Antibody variants against a nuclear receptor domain-containing protein

The target is a nuclear receptor domain-containing protein from Sauria: EESGEKTCAVCGDRASGYHFHVMTCEGCKGFFRRTVLKGIQFTCPFTQSCPVTKAKRRQCQACRYKKCLAVGMRKDS

The starting antibody Fv, with heavy (H:) and light (L:) chains each numbered sequentially: VH: QVQLVQSGAEVKKPGASVKVSCKASGYLSTRDFMNWMRQAPGQGLEWMGWILGDGRLITYADKFQGRVTFTLDTSISTAYMELSRLRSDDTAVYYCAREIVKYEALDYWGQGTLVTVSS VL: DVVMTQSPLSLPVTLGQPASISCRSSQSVLNYEGYILLHWYLQKPGQSPQLLIYLVSKRASGVPDRFSGSGSGTDFTLKISRVEAEDVGVYYCMQGLQTPHTFGQGTKLEIK

All structures and binding outcomes here are computer predictions, not laboratory measurements.

Q: With the starting design as the baseline, what does H:Arg31→Phe in CDR-H1 do?

A: Predicted binding stays about the same. Arginine hydrogen-bonds to the backbone of target Leu69 and Met73 and touches Gly72, whereas phenylalanine rests against target Leu69 and Arg74. The new packing may offset the lost bonds. The swap is not kept.

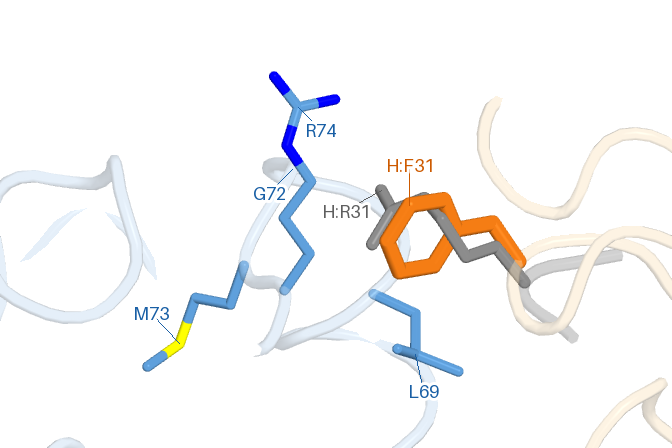
H:Arg31→Phe, with the old side chain in gray, the new one in orange, and target Leu69, Gly72, Met73 and Arg74 in blue. Here and below, any dashes link polar atoms that lie close in one sampled model; the discussion ignores those that don't recur across predictions.

Q: What happens when H:Asp54→Val, H:Gly55→Gln and H:Arg56→Tyr in CDR-H2 join L:Glu33→Tyr in CDR-L1?

A: The set is predicted to impair binding severely and is dropped. In the baseline, H:Asp54 hydrogen-bonds to target Tyr65, the H:Gly55 backbone to target Gln41, and H:Arg56 to the backbone of target Thr35 and Val36. L:Glu33 forms a salt bridge with target Lys67. The variant cannot be placed reliably on the target, and no single swap can be blamed.

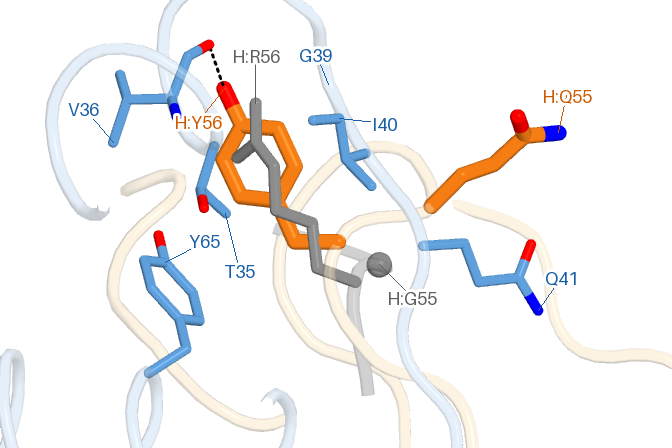
H:Arg56→Tyr and H:Gly55→Gln beside target Thr35, Val36, Gly39, Ile40, Gln41 and Tyr65.

Q: How does L:Ile36→Thr in CDR-L1 fare?

A: It leaves predicted binding essentially unchanged, so the baseline stands. Neither side chain makes lasting contact with the target, although nearby L:Tyr32 gains a hydrogen bond to the backbone of target Val52.

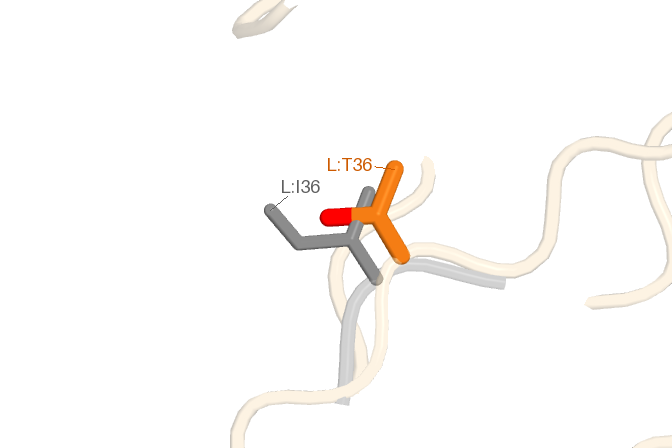
L:Ile36→Thr, with no target residue close enough to draw.

Q: What about H:Arg31→Lys together with the CDR-H2 swaps H:Leu52→Phe, H:Asp54→Glu and H:Thr59→Asp?

A: This round is predicted to impair binding greatly, and nothing carries forward. Besides altering the hydrogen-bonding H:Arg31 and H:Asp54, it replaces H:Leu52, which lies against target Tyr65 and Leu69, and H:Thr59, which hydrogen-bonds to target Gln48. Even swaps that preserve charge change reach and shape, but without a dependable model of the complex the cause remains open.

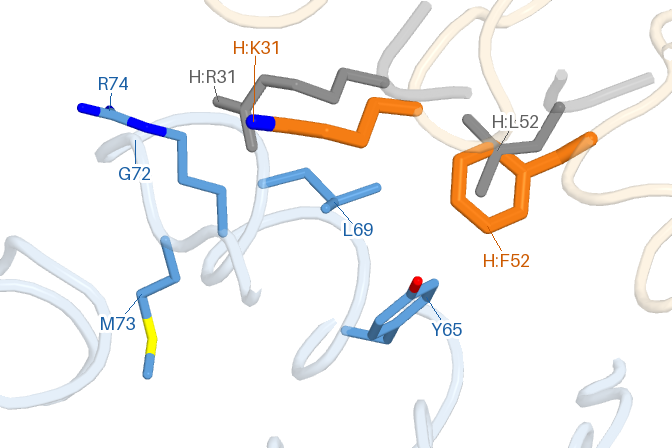
H:Arg31→Lys and H:Leu52→Phe laid onto the baseline pose, near target Tyr65, Leu69, Gly72, Met73 and Arg74.

Q: What follows from L:Leu37→Tyr in CDR-L1?

A: Binding is predicted to be strongly impaired, so the baseline holds. The leucine has no stable contact with the target, and the variant's placement is uncertain. Contacts do not explain this result.

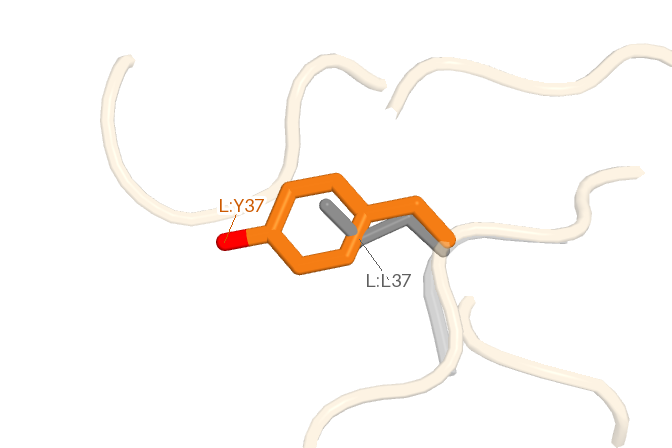
L:Leu37→Tyr laid onto the baseline pose, with no target residue close enough to draw.

Q: What does H:Glu104→Ala in CDR-H3 do?

A: It is predicted to improve binding and becomes the baseline. Glutamate lies against target Lys66 and forms a salt bridge with it, while alanine makes no lasting contact. The hydrogen bond from H:Thr59 to target Gln48 also disappears. These losses do not explain the gain, though in general a salt bridge need not repay the cost of stripping water from its charges.

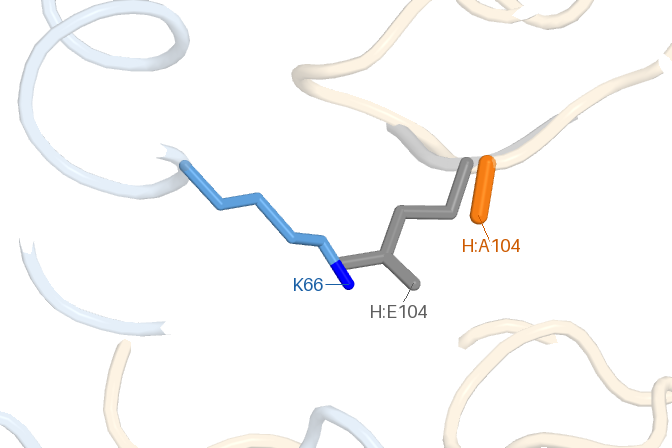
H:Glu104→Ala beside target Lys66.

Q: How does the design respond to H:Leu57→Phe in CDR-H2?

A: The swap is predicted to impair binding sharply and is discarded. Leucine nestles among target Phe42, Ala62, Tyr65 and Lys66. With phenylalanine no trustworthy bound arrangement emerges, suggesting that the larger, rigid ring does not fit this pocket.

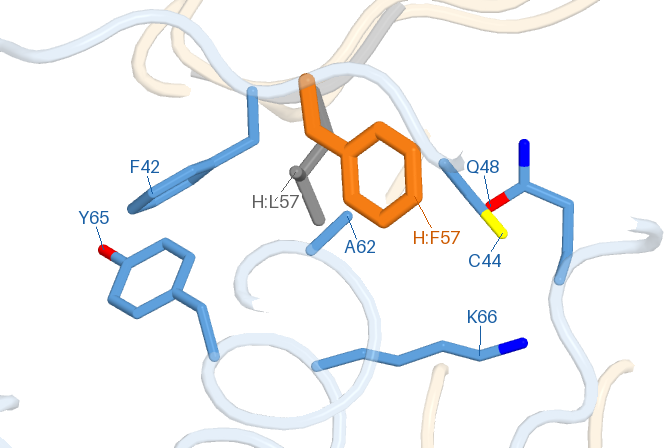
H:Leu57→Phe among target Phe42, Cys44, Gln48, Ala62, Tyr65 and Lys66.

Q: What comes of combining H:Arg31→Tyr, H:Lys102→Pro in CDR-H3, and L:Tyr32→Ser and L:Glu33→Asp in CDR-L1?

A: Together they are predicted to impair binding, and none is kept. H:Tyr31 trades arginine's contacts for packing against target Leu69 and Arg74 and a hydrogen bond to the Lys75 backbone. H:Pro102 settles against target Ala70, which lysine only grazed. L:Asp33 forms a salt bridge with target Lys67, where the baseline glutamate simply packs. L:Ser32 loses the tyrosine's contacts with target Pro51, Val52 and Lys67. That loss may outweigh the gains, but this round does not isolate it.

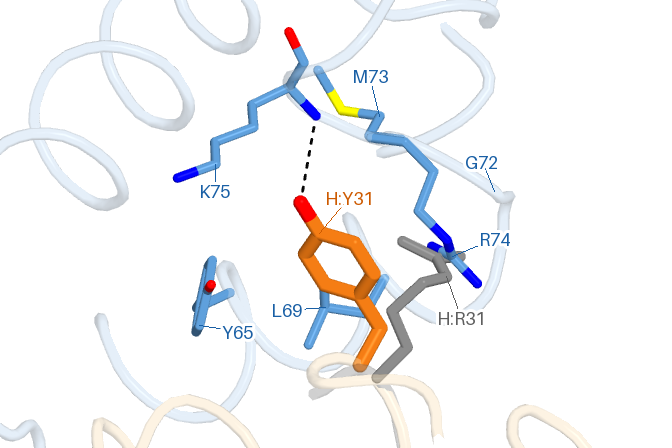
H:Arg31→Tyr near target Tyr65, Leu69, Gly72, Met73, Arg74 and Lys75.

Q: What is the effect of L:Gln98→Asn in CDR-L3?

A: Little change in binding is predicted, and glutamine stays. The shorter amide still touches target Thr47 and adds hydrogen bonds to Thr47 and Ser49. These may merely replace bonds to water.

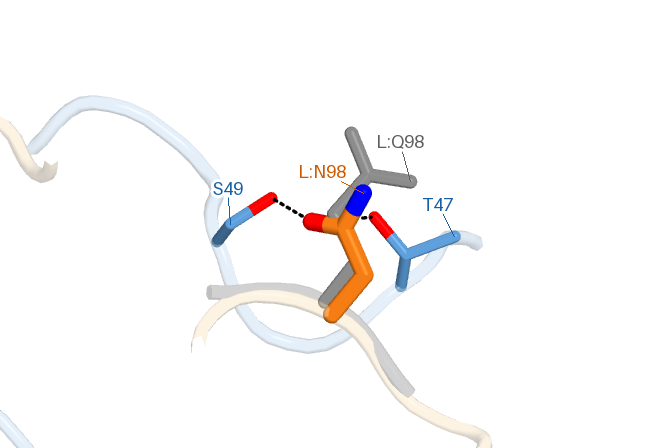
L:Gln98→Asn beside target Thr47 and Ser49.

Q: And L:Tyr32→Phe, which removes a hydroxyl group?

A: Predicted binding holds about level, and the baseline is retained. The ring's contacts shift from target Pro51, Val52 and Lys67 to Cys50 and Pro51. The hydroxyl appears dispensable in this setting.

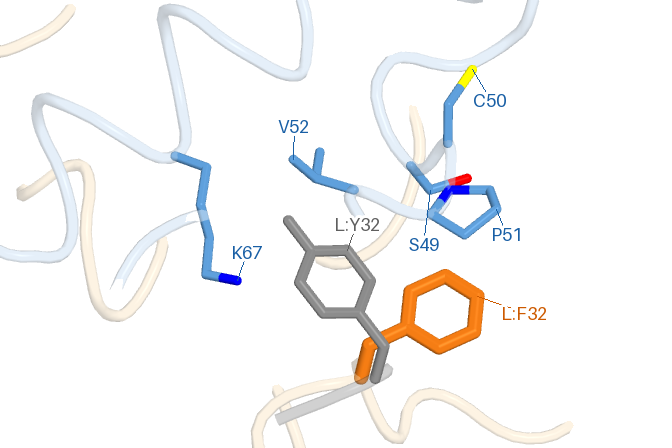
L:Tyr32→Phe near target Ser49, Cys50, Pro51, Val52 and Lys67.

Q: What happens with H:Arg56→Leu in CDR-H2?

A: Binding is predicted to improve, making this the new baseline. Arginine's hydrogen bonds to the backbone of target Thr35, Val36 and Lys38 are gone. Leucine fits against target Thr35, Gly39, Gln41 and Tyr65 and keeps the main-chain bond to Phe42, while H:Trp50 gains contact with target Lys66. A compact nonpolar side chain seems to suit this patch better than a long, charged one.

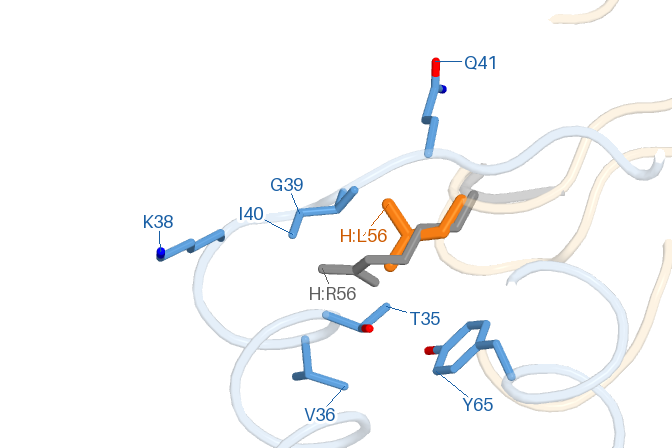
H:Arg56→Leu among target Thr35, Val36, Lys38, Gly39, Ile40, Gln41 and Tyr65.

Q: How does H:Asp54→Gln, in the same loop, turn out?

A: It is predicted to impair binding heavily, so aspartate stays. Glutamine loses the hydrogen bond to target Tyr65 and finds no steady partner. Other contacts shift too, with H:Arg31 losing its bond to target Met73. The short, charged aspartate probably helps hold the loop against the tyrosine.

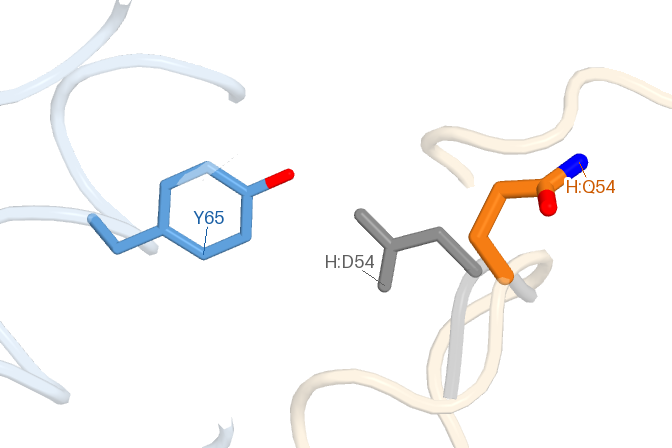
H:Asp54→Gln beside target Tyr65.

Q: What results from H:Thr30→Asp in CDR-H1 along with H:Ala104→Glu, L:Ile36→Thr and L:Leu37→Tyr?

A: The combination is predicted to improve binding, and all four swaps enter the baseline. H:Glu104 restores the salt bridge to target Lys66, while the other three positions have no lasting target contact before or after. Elsewhere, H:Val101 gains contact with target Ala70 and L:Tyr32 with target Val52, while H:Trp50 and L:Glu33 lose some packing.

No single swap can take the credit. L:Leu37→Tyr alone was strongly unfavorable and alanine earlier outperformed H:Glu104, so these effects seem to depend on the surrounding sequence.

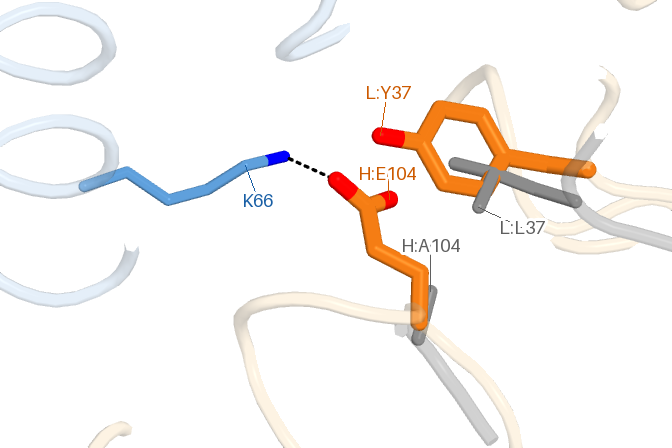
H:Ala104→Glu and L:Leu37→Tyr, with target Lys66.

Q: What does H:Leu56→His do?

A: Histidine is predicted to impair binding greatly and is not adopted. It keeps leucine's contacts with target Thr35, Gly39, Phe42 and Tyr65 and adds a hydrogen bond to the Ile40 backbone. Contacts alone do not account for the drop, though partly burying a polar ring may be costly.

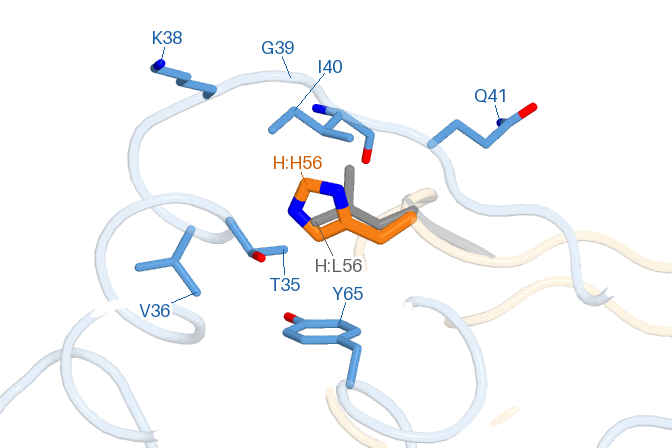
H:Leu56→His among target Thr35, Val36, Lys38, Gly39, Ile40, Gln41 and Tyr65.

Q: What about H:Leu56→Thr?

A: A large impairment of binding is predicted, so leucine remains. Threonine keeps the main-chain bond to target Phe42 but touches Ile40 and Gln41 instead of Thr35, Gly39 and Tyr65. Neighboring H:Leu57 also loses contact with target Lys66. Threonine is probably too short and polar to cover the patch.

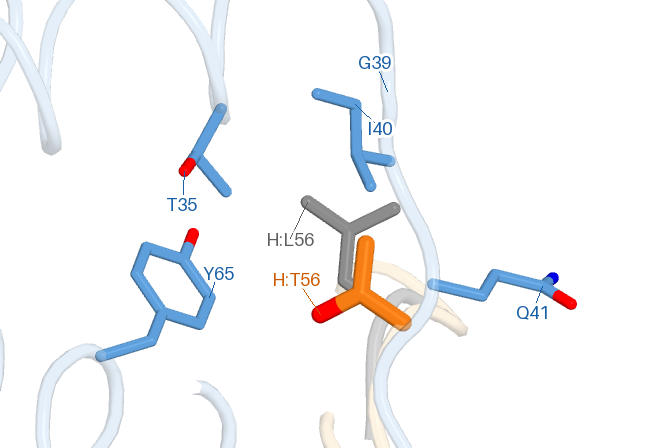
H:Leu56→Thr near target Thr35, Gly39, Ile40, Gln41 and Tyr65.

The best design of the series is predicted to bind far better than the start, from which it differs by H:Thr30→Asp, H:Arg56→Leu, L:Ile36→Thr and L:Leu37→Tyr. Its sequence is: VH: QVQLVQSGAEVKKPGASVKVSCKASGYLSDRDFMNWMRQAPGQGLEWMGWILGDGLLITYADKFQGRVTFTLDTSISTAYMELSRLRSDDTAVYYCAREIVKYEALDYWGQGTLVTVSS VL: DVVMTQSPLSLPVTLGQPASISCRSSQSVLNYEGYTYLHWYLQKPGQSPQLLIYLVSKRASGVPDRFSGSGSGTDFTLKISRVEAEDVGVYYCMQGLQTPHTFGQGTKLEIK

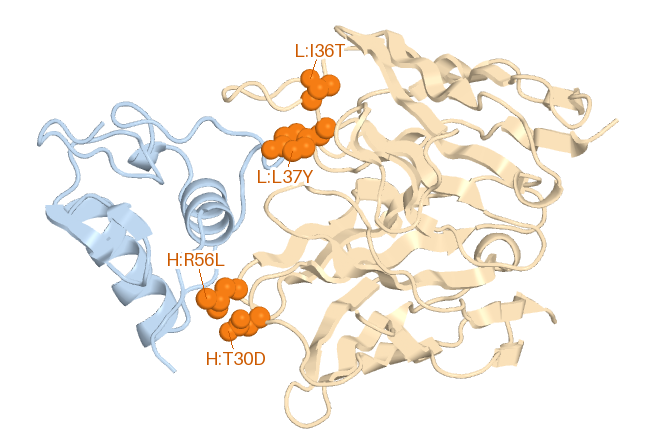
The whole final complex, with the target in pale blue, the binder in pale orange, and side chains that differ from the start as orange spheres.

For this target, the predictions favor an interface built around CDR-H2. They prefer aspartate at H:54 to hydrogen-bond with target Tyr65, and medium-sized aliphatic side chains around that tyrosine, as in H:Leu56 and H:Leu57, with H:Leu52 alongside. H:Phe33 and H:Val101 pack against the helix carrying target Lys66. An aromatic ring at L:32 covers target Pro51, and CDR-L3 meets the target loop from Thr47 to Ser49. H:Glu104 and L:Glu33 pair with target Lys66 and Lys67 respectively, though the value of H:Glu104 appears to depend on context.

The predictions tolerate phenylalanine at H:31 or L:32 and asparagine at L:98. They disfavor glutamine at H:54, polar or charged side chains at H:56, and a bulky ring at H:57. They also argue against trading a good nonpolar fit for extra hydrogen bonds, or assuming that a position with no target contact is free to change.